# Fitting a helical minibinder to a STAS/SEC14 domain

The chemical problem at this site was to cover a nonpolar, largely helical surface while accommodating the acidic and basic groups around it. The target was a STAS/SEC14 domain-containing protein from Chloroflexota, possibly a single domain of the full protein, and the binder was a 64-residue miniprotein. All structures and binding outcomes described here were predicted by computer, and none was measured.

Target sequence: MPVRVTWYEPDQIILYKLSDPLTLSDLEAGAVEVWALAAGVSGIVDMIFDYRAVTEFPRGMLPLMRDGSFTLPTLERVALVGNEPLVEMMFATITQSTYRPDPTVHTSVEEAADFLRRMAREDSTRE

Starting binder: MDAKRAEELIEEVGKNLPPEMHALLKEIVALWKELVKKNPGDPEKVKTYKRLIRRSEKVLKEHA

Structure prediction before any mutation:
């Protein structure tokens, strides 16, 4: 499955894992799955976007991501796993346009999850 | 997005922009243009986005 959407940390961290061949239809299905997971949660959710296994990104990816998963009001932080400057720019622009924190970049899913857990603890102490 | 980070990223993109990535850069530029229209009262953001748009369109032209 080119797009796999699962709980990395139940009710807190969604893992959005991508692989070749990646199509817009796969990303549309992924957005539906993000919304389905979030429907069962009353609080903030974060997302790890692991794209290390992707070599080509489909035309139309940005508006699809913006108009799909990023319409979810409870989605807060995006942690990126991969090293593609354009993907980082895309997410940074989407998060800016949807009033979310800037994305962070990590070398592994575990590192990304550790960061997100730390941020969730900090958010809880502020509330 | 931090303006310094955005400048670093577009500089790196300008070194090597594969043809299959042209569409993504164009989509990013289009969203920046939207943000300029939506935030006319924030001159620092408008200035930053306009500079990024100009730089990115130059990169696209150089790799056309």
């Amino acid at each position: 499955m080119p797009v796999r959407v699962t709980w990395y940390e139940p009710d807190q961290i969604i893992l959005y894992k991508l692989s070749d061949p990646l199509t817009l239809s796969d990303l549309e299905a992924g957005a539906v799955e993000v919304w389905a997971l979030a429907a069962g949660v009353s609080g903030i959710v974060d997302m790890i976007f692991d794209y290390r296994a992707v070599t080509e990104f489909p035309r139309g990816m940005l508006p699809l991501m913006r108009d799909g998963s990023f319409t979810l009001p409870t989605l807060e932080r995006v942690a990126l796993v991969g090293n593609e400057p354009l993907v980082e720019m895309m997410f940074a622009t989407i998060t800016q346009s949807t009033y979310r924190p800037d994305p962070t970049v990590h070398t592994s899913v575990e590192e990304a999850a550790d960061f997100l857990r730390r941020m969730a603890r900090e958010d809880s102490t502020r509330e | 997005m931090d303006a310094k980070r955005a400048e670093e990223l577009i500089e790196e993109v300008g070194k090597n922009l594969p043809p299959e990535m042209h569409a993504l850069l164009k989509e990013i530029v289009a969203l920046w243009k939207e943000l300029v229209k939506k935030n006319p009262g924030d001159p620092e953001k408008v200035k930053t986005y306009k500079r990024l748009i100009r730089r990115s369109e130059k990169v696209l032209k150089e790799h056309a």

In the starting model, the binder's first helix lay along target P85, L86, E88 and M89. Its second helix covered target L62, L86, M89, M90, T93 and I94. Each variant was made from the best design so far, called the baseline, and compared with it. All mutations were in the binder.

1. M21D was computed to be about neutral. Near the start of helix 2, the methionine had touched target F57, E84 and L86, whereas the shorter aspartate reached only L86. New contacts elsewhere, including binder I10 with target M89, may have compensated. The baseline was retained.

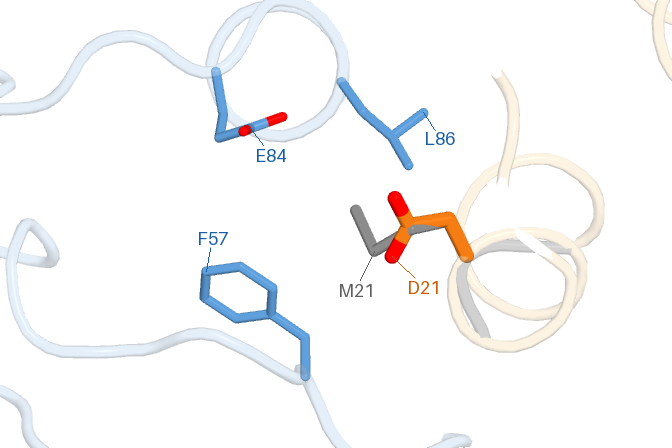
M21D beside target F57, E84 and L86, with the old side chain in gray, the new one in orange and target residues in blue. Each close-up shows one of several predicted models, with close polar atoms joined by dashes; the text goes by what most predictions agree on, which may be fewer bonds.

2. E27Q with L35Y, both in helix 2, underperformed in silico. Binder E27 had hydrogen-bonded to the backbone of target G60 and L62 and rested against P63, but glutamine kept only a contact with L62. Tyrosine gave up leucine's contact with target S97 and merely grazed Q96. Losing a carboxylate suited to backbone NH groups was a plausible cost, although the two mutations were not separated.

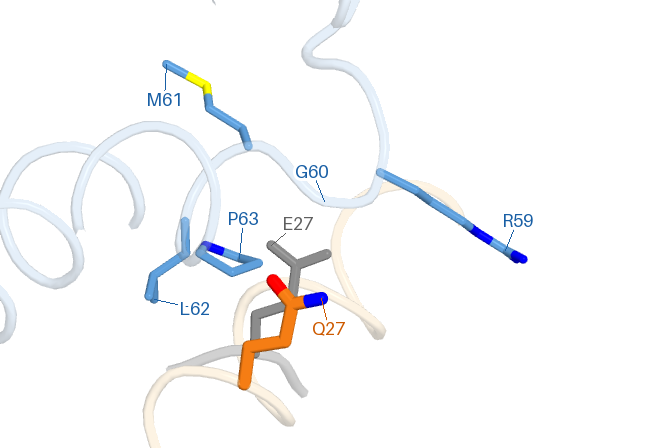
E27Q with target R59, G60, M61, L62 and P63.

3. E12W was computed to be strongly unfavorable. The glutamate in helix 1 had rested against target P85, while tryptophan found no stable partner. Binder M1 also lost its backbone hydrogen bond to target Q96, and binder M21 lost touch with target F57. These distant changes suggested a shifted fit, though the contacts did not reveal its cause.

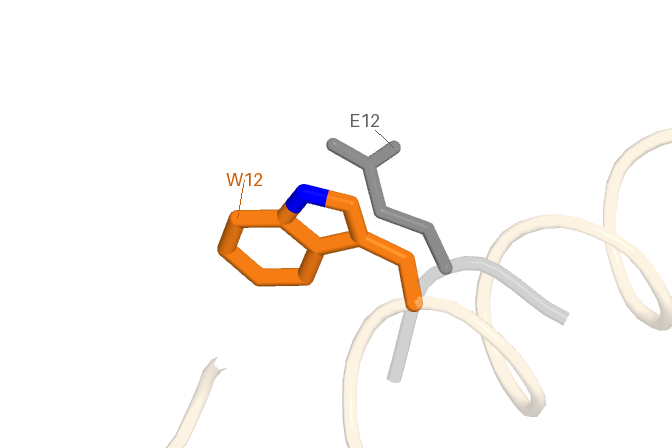
E12W with the old binder overlaid on the new pose and no target residue near enough to be drawn.

4. R5I with L9Y, both in helix 1, underperformed by a wide margin in silico. Isoleucine could not replace the arginine's salt bridge to target E88. Tyrosine kept leucine's contacts with target P85 and M89, left E88, reached L86 and hydrogen-bonded to E84. Meanwhile, binder M1 lost its backbone hydrogen bonds to target Q96 and D102. Either the missing charge or the added bulk could have been responsible.

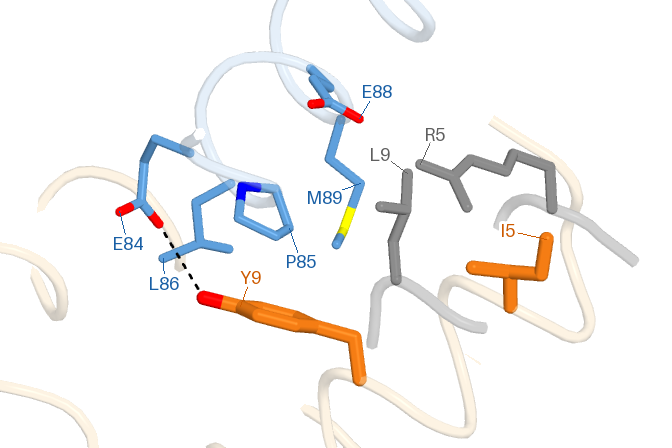
R5I and L9Y with target E84, P85, L86, E88 and M89.

5. D2E with L35M made little difference in silico. In the N-terminal loop, either acid only brushed target D102. Methionine at position 35 preserved the contact with target S97 and extended to Q96, suggesting room for a flexible nonpolar chain. Neither mutation was kept.

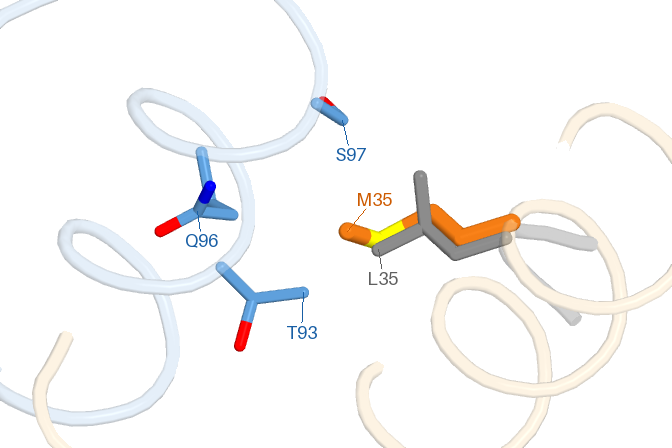
L35M with target T93, Q96 and S97.

6. E12W with W32Y was computed to be highly unfavorable. This time the tryptophan at position 12 did lie against target P85. In helix 2, binder W32 had touched target M89 and T93 and hydrogen-bonded to T93, while tyrosine kept only the packing against T93. Because E12W alone had already carried a large penalty, the result said little about W32Y.

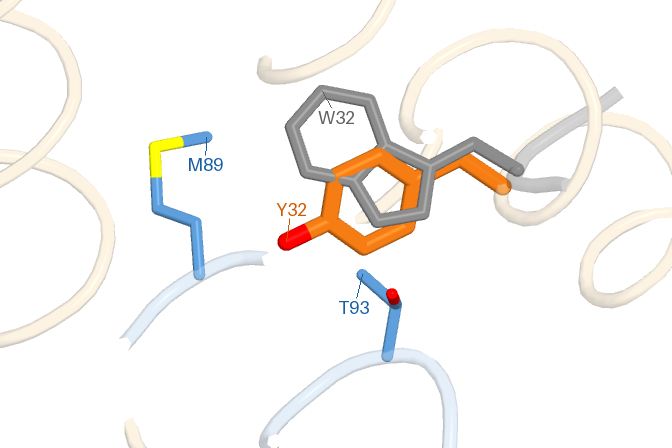
W32Y with target M89 and T93.

7. M1F with K38R performed about as well as the baseline in silico. The N-terminal methionine had contacted target M89 and A92, with backbone hydrogen bonds to Q96 and D102. Phenylalanine lay against A92 and Q96 without those bonds, but the backbone of binder D2 took over the bond to D102. Late in helix 2, arginine skimmed target S97 and Y99, where lysine had held no lasting contact. This apparently even exchange was not adopted.

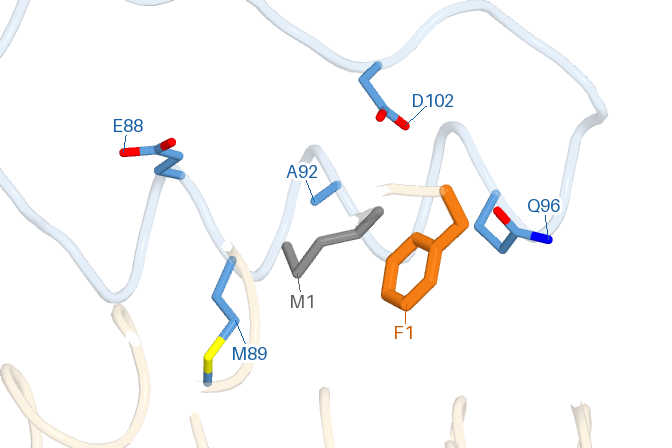
M1F with target E88, M89, A92, Q96 and D102.

8. Y49F was computed to be strongly unfavorable. This tyrosine in helix 3 had only grazed target Q96, yet removing its hydroxyl left the variant without a reliable docked position. The hydroxyl may have supported the interface or the binder's own fold, but so faint a contact could not explain the size of the effect.

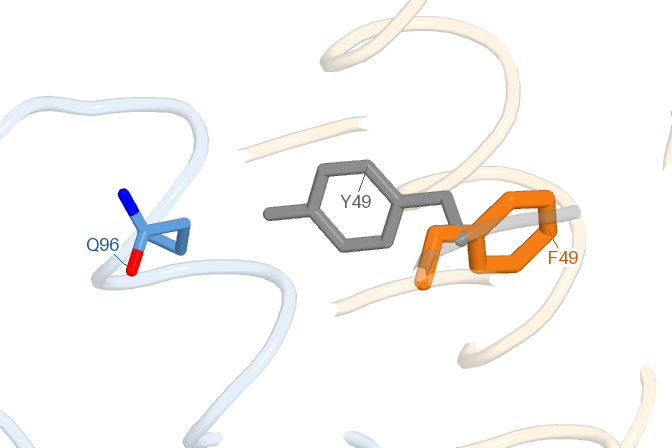
Y49F beside target Q96, with the variant overlaid on the earlier design's pose.

9. L9F underperformed the baseline in silico. Like the earlier tyrosine, phenylalanine touched target P85, L86 and M89 and no longer reached E88. Binder M1 lost contact with target A92, and binder V13 with target L86. A ring here probably disturbed the seating of helix 1, even with the binder's R5 still present.

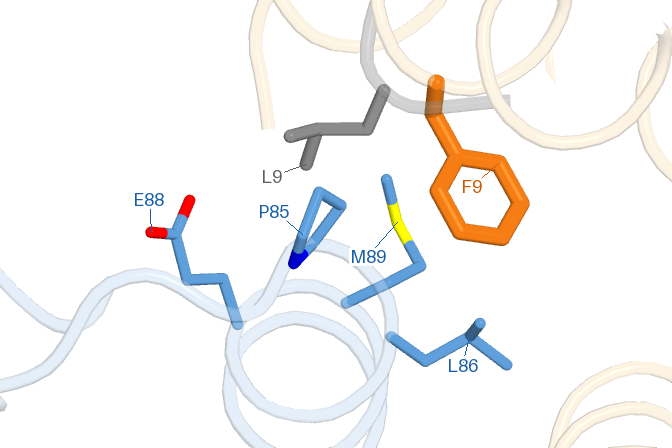
L9F with target P85, L86, E88 and M89.

10. A6F with M21K was computed to be favorable. In helix 1, alanine had made no persistent contact, whereas phenylalanine spread across target M89, A92 and Q96. Lysine at position 21 gave up target F57, kept its packing against E84 and L86, and formed a salt bridge with E84. Added nonpolar coverage and charge pairing were both plausible contributors, but neither was tested alone. Both mutations entered the baseline.

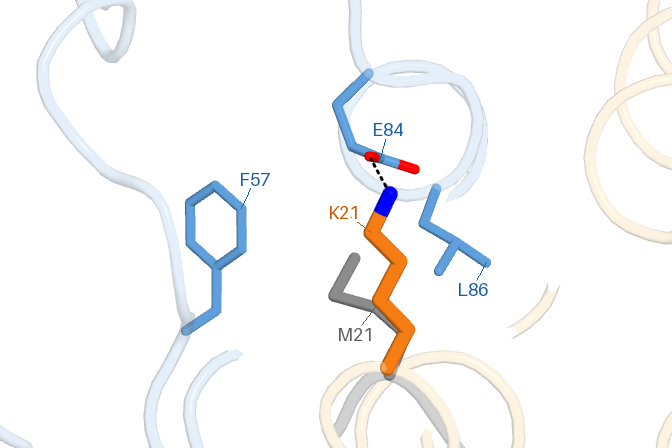
M21K with target F57, E84 and L86.

11. W32L outperformed that new baseline in silico. Leucine still touched target T93 but surrendered the tryptophan's hydrogen bond to it and the contact with M89. The adjacent binder residue, L31, gained contacts with target I94 and S97. With binder F6 now also covering target M89, the smaller side chain may have let helix 2 settle more closely. W32L was carried forward.

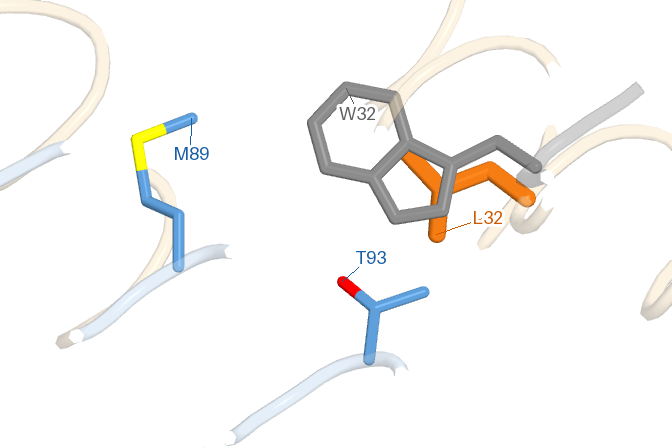
W32L with target M89 and T93.

12. E27D with L35E was computed to be unfavorable. Binder E27 had been hydrogen-bonding to the backbone of target G60, M61 and L62, whereas aspartate merely touched L62. Glutamate at position 35 hydrogen-bonded to target S97 but lost leucine's contact with Q96. Together with E27Q, this suggested that position 27 needed both length and charge, although each test also altered position 35.

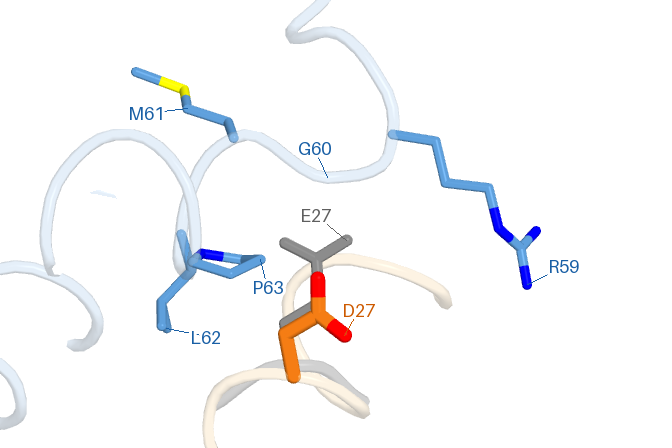
E27D with target R59, G60, M61, L62 and P63.

13. S56K underperformed severely in silico. The serine in helix 3 had lain just within reach of target M89, and with lysine no trustworthy arrangement of the complex emerged. A long, charged chain may have crowded the nonpolar interface or the binder's own helices, but this remained conjecture.

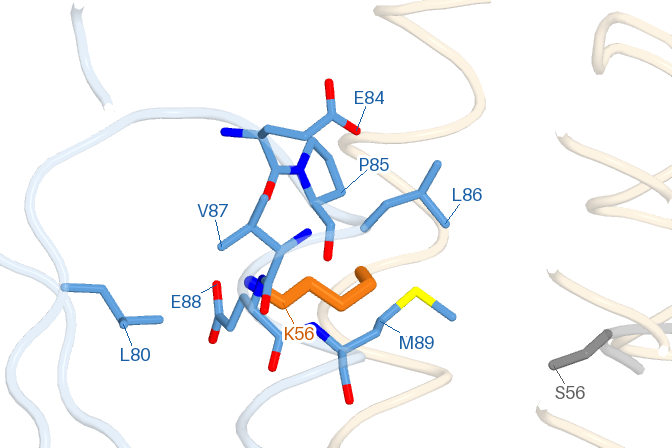
S56K near target P85, L86, E88 and M89, with the variant overlaid on the earlier design's pose.

14. K38T left predicted binding essentially unchanged. Lysine in this baseline only brushed target S97, and threonine made no consistent contact. The position apparently lay at the fringe of the interface, and the mutation was not kept.

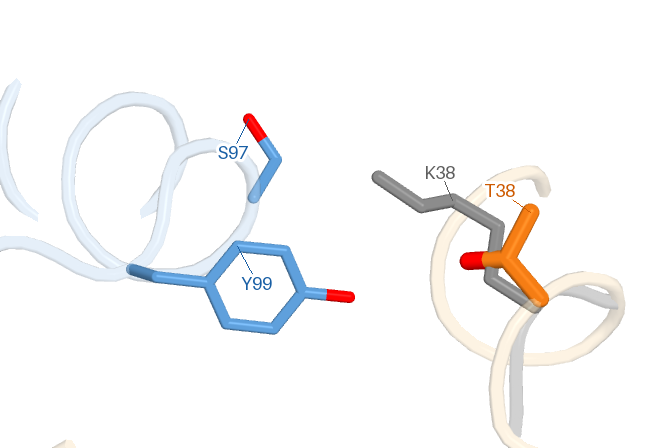
K38T with target S97 and Y99.

15. K38Q was computed to be roughly neutral. Glutamine also lacked the faint contact with target S97. The salt bridge between binder E34 and target R66 disappeared as well, hinting that it contributed little. The baseline stood.

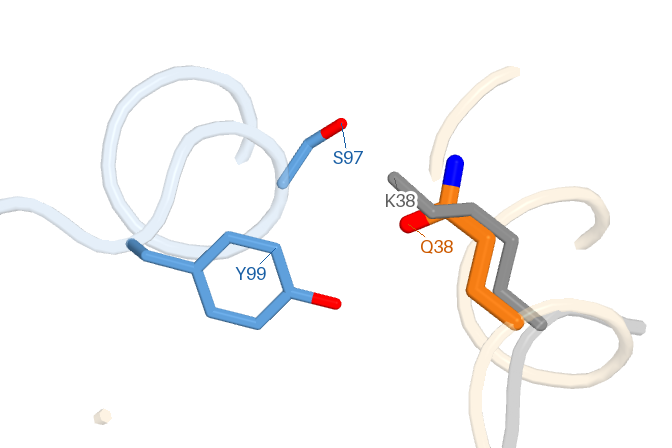
K38Q with target S97 and Y99.

16. L9A roughly matched the baseline in silico. Alanine still touched target P85 and M89 but not E88, against which binder R5 now packed. Since the aromatic replacements had also lost E88, their bulk seemed a likelier explanation for their penalties than that missing contact. Leucine was retained.

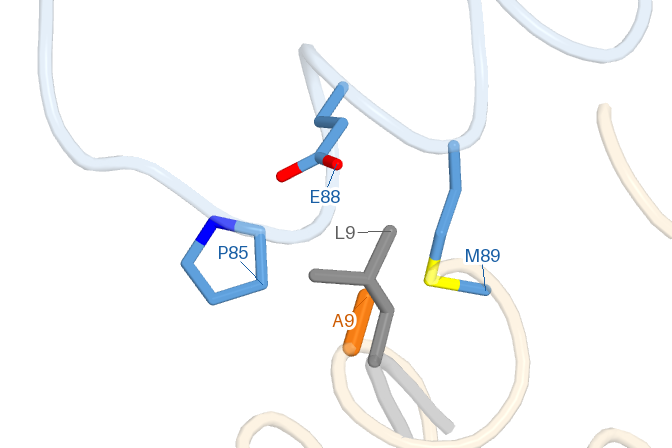
L9A with target P85, E88 and M89.

17. E34L had little computed effect. The glutamate in helix 2 had formed a salt bridge with target R66, which leucine scarcely reached. As K38Q had hinted, this ion pair appeared dispensable, perhaps because water competes well for charges at an interface's edge. The baseline did not change.

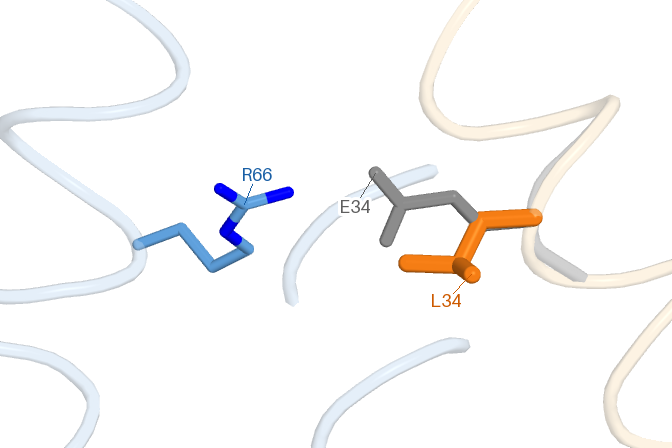
E34L with target R66.

The best design overall was variant 11, carrying A6F, M21K and W32L. It far outperformed the starting binder in silico, and its interface was predicted with confidence.

Final binder: MDAKRFEELIEEVGKNLPPEKHALLKEIVALLKELVKKNPGDPEKVKTYKRLIRRSEKVLKEHA

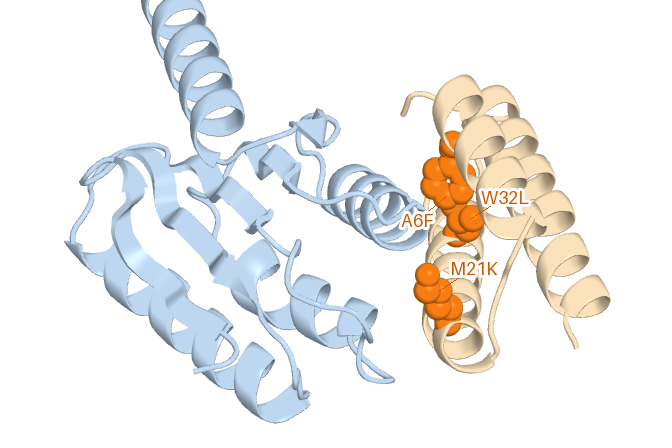
The final complex, with the target in pale blue, the binder in pale orange and side chains that differ from the start as orange spheres.

Against this target, the predictions favored a nonpolar center. Binder L24, L25, I28 and L31 together covered target L62, L86, M89, M90 and I94, although these binder positions were never varied. Leucine was preferred to tryptophan at binder position 32, beside target T93. Phenylalanine at position 6, over target M89 and A92, was favored in combination with lysine at position 21, paired with target E84.

Around that center, the best model used binder E27 to bind the backbone of target G60 through L62, and binder R5 to pair with target E88. Both seemed worth preserving, though their replacements were tested only alongside other mutations. The predictions also favored keeping binder Y49, whose hydroxyl could account for its hydrogen bond to target Q96 in the final model, and the small S56 near target M89. Binder positions 34 and 38 tolerated the substitutions tried, and position 9 accepted leucine or alanine. The choices computed to be worth avoiding were an aromatic ring at 9, tryptophan at 12, phenylalanine at 49 and lysine at 56.